Nanobody mutations at the surface of a pentapeptide repeat protein

The site on this pentapeptide repeat-containing protein from Bacillota poses a mixed chemical problem. Its largely loop-borne surface presents isoleucine, valine and phenylalanine among arginines and carboxylates, so a binder must cover nonpolar side chains while accommodating charges of both signs.

Target sequence: MIRIESHIEPTILDISSLVGAKLDNLYLHRAILIGQNLQNASLIKTDLRGAELDSANLSNTDLSESSLIVAFIENANLSNARLVNARLIGACLNNANLEYADLTGADIGGTNFKGAKLFGAKLLCHRINEAIFEGTYFDEYTKWPQEFDPISKGAILVDKKQINK

Starting nanobody (VHH) sequence: QVQLVESGGGLVQPGGSLRLSCAASGSTSNLLLIGWYRQAPGEQRESVASMIIYGRINYADSVKGRFTISRDNAKNTVALQMNSLKPEDTAVYYCHAIESPLRDFDEYWGQGTQVTVSS

Computed backbone of the complex, before any changes:
């Protein structure tokens, strides 16, 4: 049994680990998941509005169609995460690892990416001009929408050799 | 439905201060975020400051240390104290809110208030 605490209501799951767990279509509004390991979990269509995911390991998760509106995701690992059509409006992704993450179709209006790593990420998403990219890192493999200039928005192009070391 | 009304804009000299206020009315029980955007002539709209109802505050780097967002829950208002104003802060400032009952969401925008910083 796992108990996920929340500022709203707890969720009790008949599972032994969050790693690789099937957590689709859940009500996790304001869930407290700070530092938790959710790698490889499926969170498709899950309501994570205002969830506390700071420092969580969300690598290789499927967050497609999830709601992360105003979620706290600072310092989290989202490497290789699938965020296709996710709602990230106003989410705090400061210093998050989004390496190779797929944000295709996501809504990132007002999303804060300061300090985040977007190496190889796909940013073919909505409202990119309303997101905060000051101090965000990307490389030549990061995919941006046509006519978006990340450098003019304060993002930093980085030599991938430095990251691989 | 949420309605947002800004006030407090105006003309100020460089180094001066202004305080913007945004009053939110209507069905405000499901507000998740309230804050400020700005748009200068010929520029795209940018986030300036936001307050997530659960306690996190975000600032654009260009205003950090000079602007302070605060909330008066009794009057259901949010304010933006703008100190050490620079000509590049000249813009129309918009109050912005996100209401999210259940899985859907609604965004609301004020009509804007002009801030002009010039000598």
């Amino acid at each position: 049994m796992i108990r996920i605490e929340s500022h709203i209501e707890p969720t009790i799951l008949d599972i032994s680990s969050l790693v690789g767990a099937k957590l689709d279509n859940l009500y996790l509004h304001r869930a407290i998941l700070i530092g938790q390991n959710l790698q490889n979990a499926s969170l498709i269509k899950t309501d994570l509005r205002g969830a506390e995911l700071d420092s969580a390991n969300l690598s290789n998760t499927d967050l497609s169609e999830s709601s992360l509106i105003v979620a706290f995701i600072e310092n989290a690992n989202l490497s290789n995460a699938r965020l296709v059509n996710a709602r990230l409006i106003g989410a705090c992704l400061n210093n998050a690892n989004l390496e190779y993450a797929d944000l295709t179709g996501a809504d990132i209006g007002g999303t804060n990416f300061k300090g985040a790593k977007l190496f190889g990420a796909k940013l073919l998403c909505h409202r990119i001009n309303e997101a905060i990219f000051e101090g965000t890192y990307f490389d030549e493999y990061t995919k941006w929408p046509q006519e978006f200039d990340p450098i003019s928005k304060g993002a930093i192009l980085v030599d991938k050799k430095q990251i691989n070391k | 439905q949420v309605q947002l009304v800004e006030s407090g804009g105006g003309l100020v000299q460089p180094g001066g201060s202004l305080r913007l206020s945004c009053a939110a009315s209507g069905s405000t029980s499901n507000l998740l975020l309230i804050g400020w955007y700005r748009q200068a002539p010929g520029e795209q709209r940018e986030s300036v400051a936001s307050m997530i109802i659960y306690g996190r505050i975000n600032y654009a780097d260009s205003v950090k240390g000079r602007f302070t967002i605060s909330r008066d829950n009794a009057k259901n208002t949010v304010a933006l104290q703008m100190n050490s104003l620079k000509p590049e802060d000249t813009a129309v400032y918009y109050c912005h809110a996100i209401e999210s009952p259940l899985r859907d969401f609604d965004e609301y925008w004020g009509q804007g208030t002009q801030v002009t910083v010039s000598s």

Structures and binding outcomes alike are computed predictions, not measurements. Numbering is sequential along each chain rather than by an antibody scheme. Target residues are labelled as such, and all others are the nanobody's. Each mutant is made from, and compared with, the working design, initially the starting sequence. Mutations are carried forward only where stated.

(1) R56D in CDR2 is combined with R103L, D104G and E107R in CDR3. R56 forms salt bridges with target D54 and E74, R103 and D104 engage target R87, and E107 pairs with target R127. The predicted outcome for binding is a large decline. No reliable binding geometry emerges, plausibly because several salt-bridging charges are removed or reversed together.

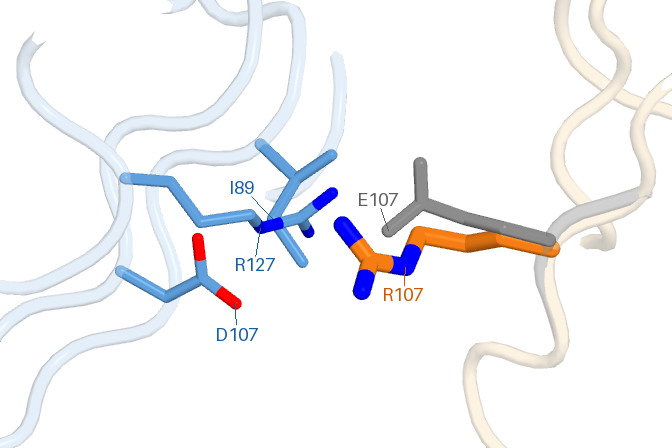
E107R overlaid on the earlier pose near target I89, D107 and R127, with the old side chain gray, the new one orange and target residues blue. These views use one predicted model apiece and draw its polar contacts as dashes; only those that persist from model to model count as bonds in the text.

(2) Y54E, I98L, S100L and F105D are introduced together. Y54 lies against target R30 and F72, I98 touches target I89, S100 hydrogen-bonds to target R49, and F105 covers target I69, R87 and I89. In silico, the set should lower affinity. E54 and D105 form salt bridges with target R30 and R87, respectively, L98 keeps its contact, and L100 retains only the backbone hydrogen bond while packing against target R49. The new ion pairs may not repay the lost aromatic packing.

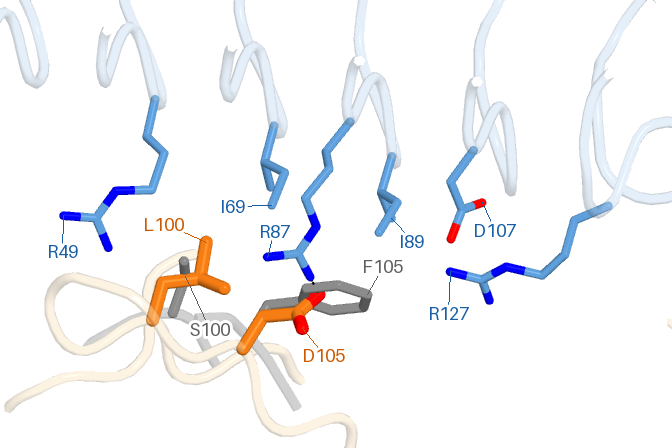
F105D and S100L beside target R49, I69, R87 and I89.

(3) N58K lengthens a CDR2 residue that only grazes target C92, N94 and N112. Placed in the working design, it impairs predicted binding. K58 pairs with target E74 and touches target C92, while framework D61 loses a backbone hydrogen bond to target E134. These contacts do not clearly explain the decline.

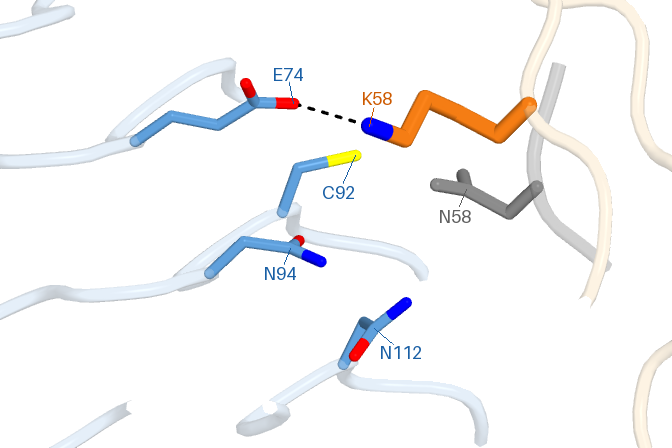
N58K near target E74, C92, N94 and N112.

(4) F105Y adds a hydroxyl to the ring resting on target I69, R87 and I89. Modelled binding is likely about equal to that of the working design. Y105 preserves the packing and hydrogen-bonds to target D107, but D61 and S100 each lose a hydrogen bond, so gains and losses may cancel.

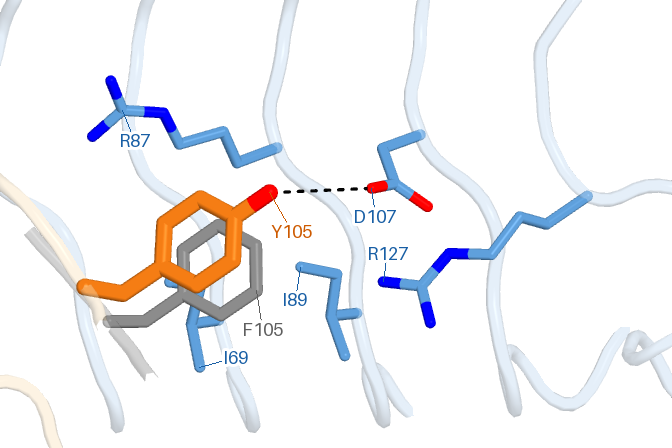
F105Y with target I69, R87, I89 and D107.

(5) I52L, R56G, D104Q and E107K span CDR2 and CDR3. I52 contacts target V70 and F72, while the others supply salt bridges to target D54, E74, R87 and R127. Predicted target engagement is greatly reduced. The complex cannot be placed with confidence; loss of charge pairing is a likely cause, though no mutation is isolated.

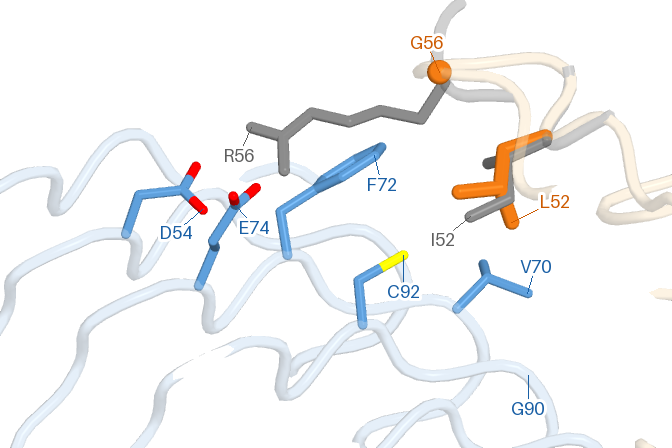
I52L and R56G overlaid on the earlier pose near target D54, V70, F72 and E74.

(6) L32I, Y54V, R56Y and F105L involve all three CDRs. L32 touches target V70, Y54 and R56 share target F72, and F105 covers target I69, R87 and I89. By the model's reckoning, this mutant is a far weaker binder. Its contacts are uncertain, but losing the R56 charge along with the rings at 54 and 105 may be responsible.

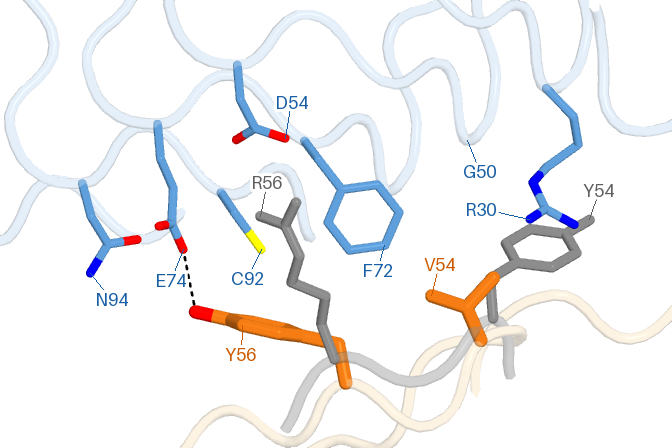
R56Y and Y54V among target R30, D54, F72 and E74.

(7) N58L accompanies S100K, D104L and F105M. N58 makes only marginal contact, S100 bonds to target R49, and D104 and F105 both engage target R87. The computed result is a steep decline in binding. No dependable pose is found. Adding a lysine and removing a carboxylate near target arginines could be electrostatically unfavorable.

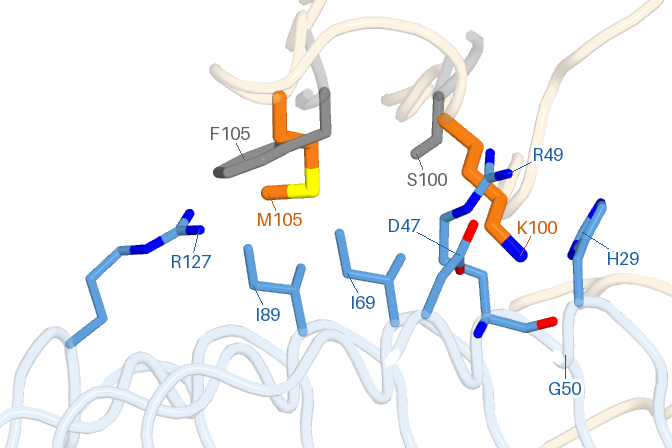
F105M and S100K overlaid on the earlier pose near target H29, R49, I69 and I89.

(8) S100D, P101A, L102Y and R103K rewrite a CDR3 segment that meets target R49 and R87 mainly through backbone hydrogen bonds. In silico, affinity should be little altered. D100 bonds to target H29 and pairs with target R49, and A101 gains a backbone bond to that arginine. Y102 and K103 lose their predecessors' bonds, possibly offsetting these gains.

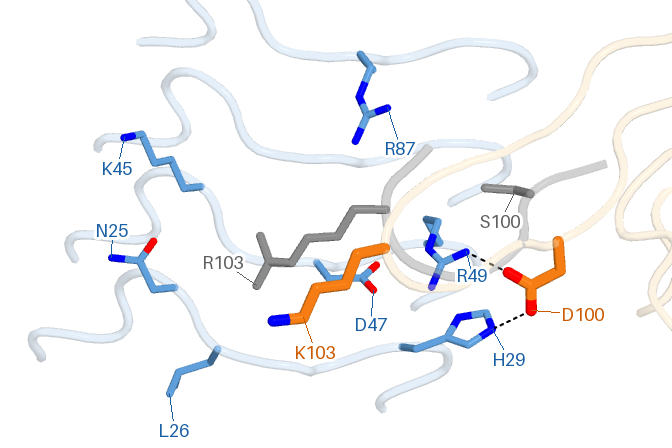
R103K and S100D with target H29, D47, R49 and R87.

(9) E107Y alone replaces the carboxylate paired with target R127. Introduced into the working design, it severely impairs predicted binding. The mutant has no trustworthy pose, suggesting that this salt bridge anchors CDR3 in a way a neutral ring cannot.

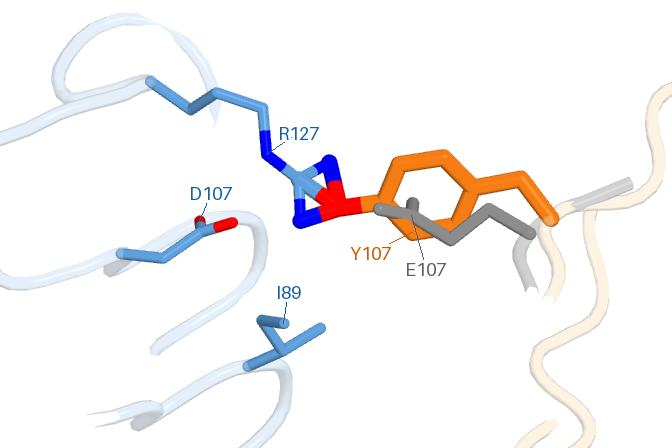
E107Y beside target I89, D107 and R127.

(10) L32I, I52L, Y54S and F105L alter the packing residues. L32 and I52 touch target V70, I52 and Y54 touch target F72, and F105 covers target I69, R87 and I89. Modelled binding is likely worse than that of the working design. I32, L52 and S54 still reach the nonpolar patch, but L105 makes no stable contact and D104 loses its salt bridge to target R87. A looser CDR3 may contribute.

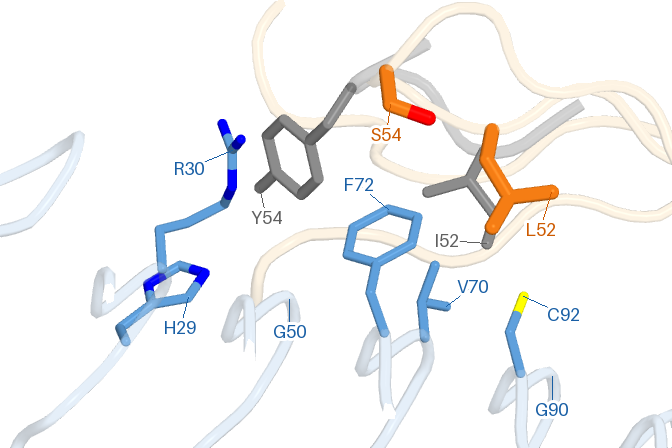
I52L and Y54S near target R30, V70 and F72.

(11) I53L and S100D change a CDR2 residue without stable target contact and the serine bonded to target R49. Predicted engagement improves, and both mutations are carried forward. L53 settles against target R30, G50 and F72, while D100 hydrogen-bonds to target H29 and pairs with target R30. Neighboring Y54 trades target R30 for target H7, G50 and E52. Leucine's shape and an acid facing a basic patch may both help, but their effects are not separated.

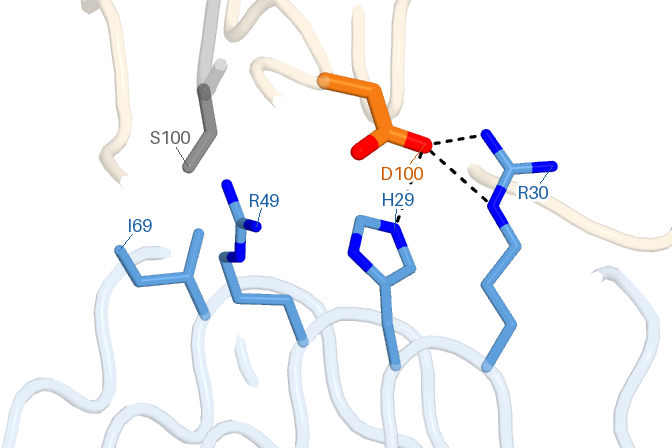
S100D with target H29, R30 and R49.

(12) I52K puts a long, charged side chain where isoleucine contacts target V70 and F72. By the model's reckoning, the mutant is a stronger binder, and it becomes the working design. K52 keeps both contacts, reaches target C92 and hydrogen-bonds to the backbone of target G90. Its methylene chain probably substitutes for isoleucine while its amine adds a polar attachment.

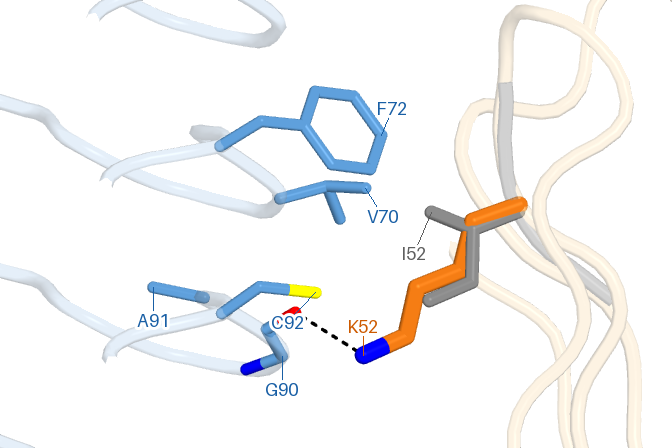
I52K among target V70, F72, G90 and C92.

(13) S29A, N58E, L102E and F105S are combined. S29 in CDR1 lacks stable contact, N58 and L102 graze target C92 and R49, respectively, and F105 covers target I69, R87 and I89. The predicted outcome is improved binding, and all four are retained. E58 hydrogen-bonds to target N112 despite the nearby target E74, and A29 remains unengaged. S105 hydrogen-bonds to target R49, E102 makes a backbone bond to it, and L32 and E107 pick up target I69 and I89, respectively. Together these contacts may compensate for the missing ring.

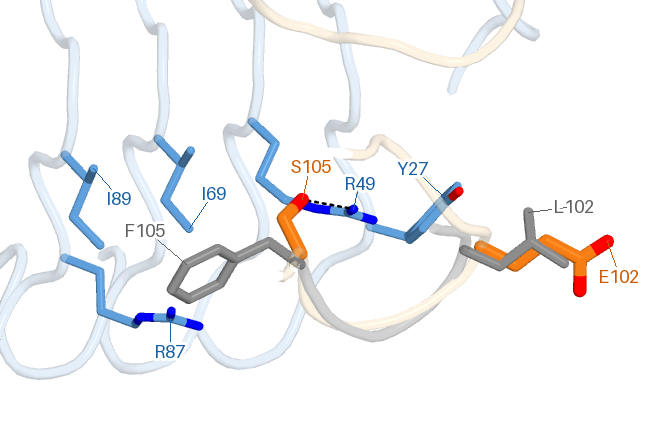
F105S and L102E near target R49, I69, R87 and I89.

(14) E58Q joins P101L, R103Y and S105D. E58 bonds to target N112, while P101 and S105 bond to target R49, which R103 only brushes. In silico, affinity should stay about the same. Q58 and L101 preserve their positions' hydrogen bonds, Y103 has no stable partner, and D105 instead touches target I69 and pairs with target R87. The exchange appears roughly even.

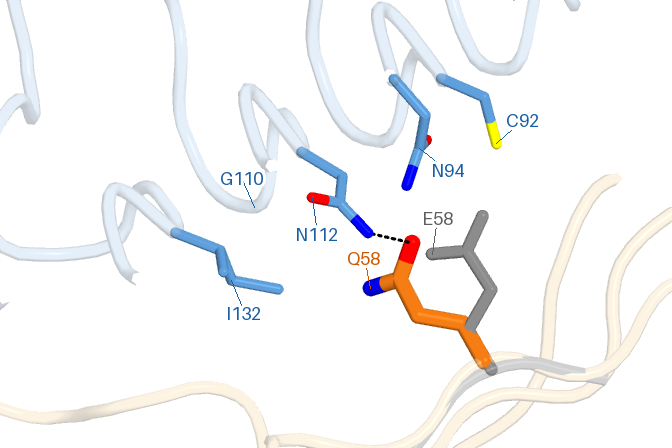
E58Q beside target C92, N112 and I132.

(15) E58I removes the carboxylate that bonds to target N112 and lies near target E74. In the working design, it weakens predicted binding. I58 rests against target C92 but has no polar group, suggesting that the hydrogen bond is worth more than relief of charge repulsion.

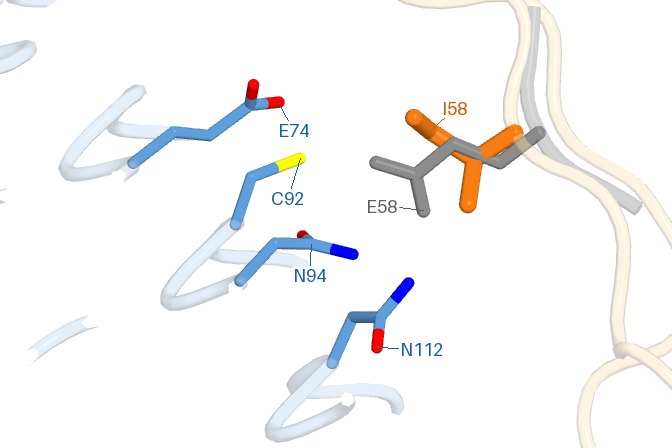
E58I with target E74, C92 and N112.

(16) L53R replaces the leucine lying against target R30, G50 and F72. Modelled binding is likely poorer than that of the working design. R53 retains only target R30, placing like charges together, and R56 loses a salt bridge to target E52. Repulsion and lost nonpolar packing are plausible causes.

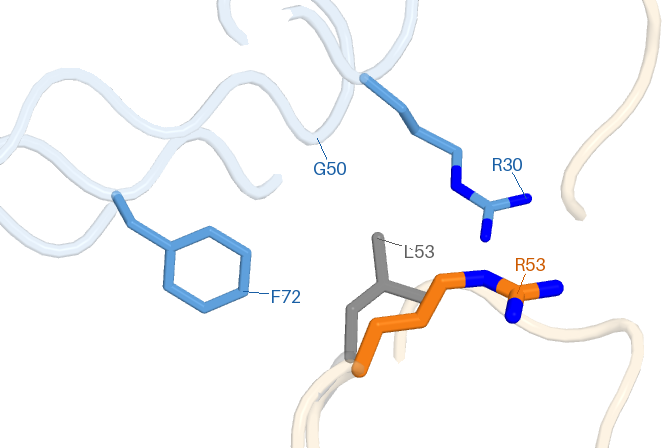
L53R near target R30, G50 and F72.

(17) E107Q neutralizes the glutamate that pairs with target R127, touches target I89 and sits near target D107. Predicted engagement is sharply reduced. Q107 only skims target I89 and R127, and a new salt bridge from D106 to target R87 does not compensate. Because glutamine nearly matches glutamate in size, the charge itself appears to matter.

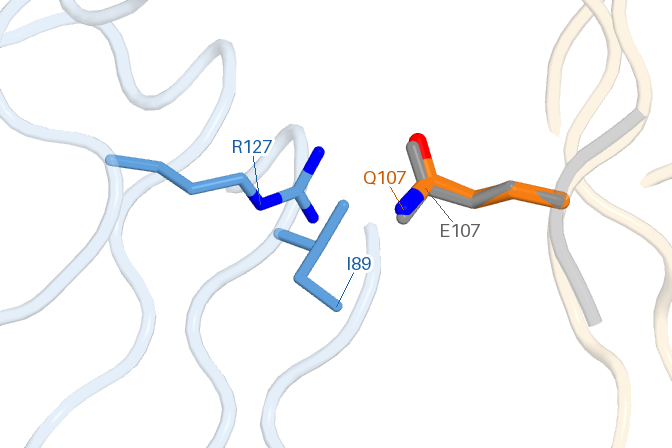
E107Q beside target I89 and R127.

The best design overall is mutant 13, which carries S29A, I52K, I53L, N58E, S100D, L102E and F105S. It is predicted to bind far better than the starting nanobody, with a confidently modelled interface.

Final sequence: QVQLVESGGGLVQPGGSLRLSCAASGSTANLLLIGWYRQAPGEQRESVASMKLYGRIEYADSVKGRFTISRDNAKNTVALQMNSLKPEDTAVYYCHAIEDPERDSDEYWGQGTQVTVSS

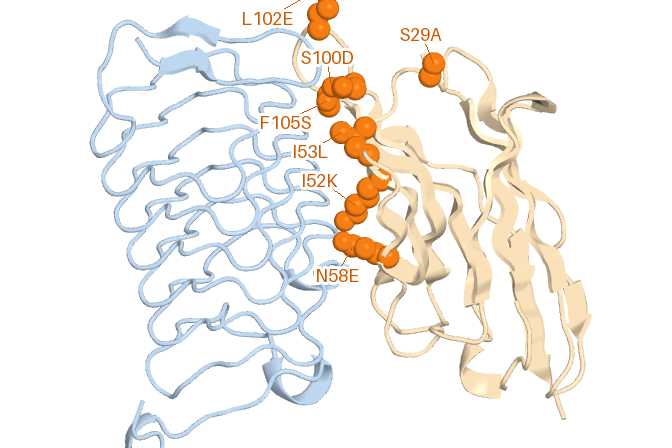
The final complex, with the target pale blue, the nanobody pale orange and side chains that differ from the start as orange spheres.

The predictions favor a binder that covers the nonpolar patch at target I69, V70 and F72 and pairs with the surrounding charges. The clearest preference is for glutamate at 107, facing target R127, since either tyrosine or glutamine alone is very costly. L32 and L33 provide nonpolar cover, lysine at 52 combines packing with a bond to the target backbone, and leucine suits 53 better than arginine. Position 58 favors a side chain that hydrogen-bonds to target N112, such as glutamate or glutamine, over isoleucine or lysine.

On the weaker evidence of combined mutations, the predictions also favor keeping R56 against target E52, D54 and E74, and placing aspartate at 100 against target R30 and R49. Position 105 accepts an aromatic ring or, with suitable accompanying mutations, a small polar residue. The changes to avoid are neutralizing 107, stripping several salt bridges at once and adding positive charge beside the target's arginines.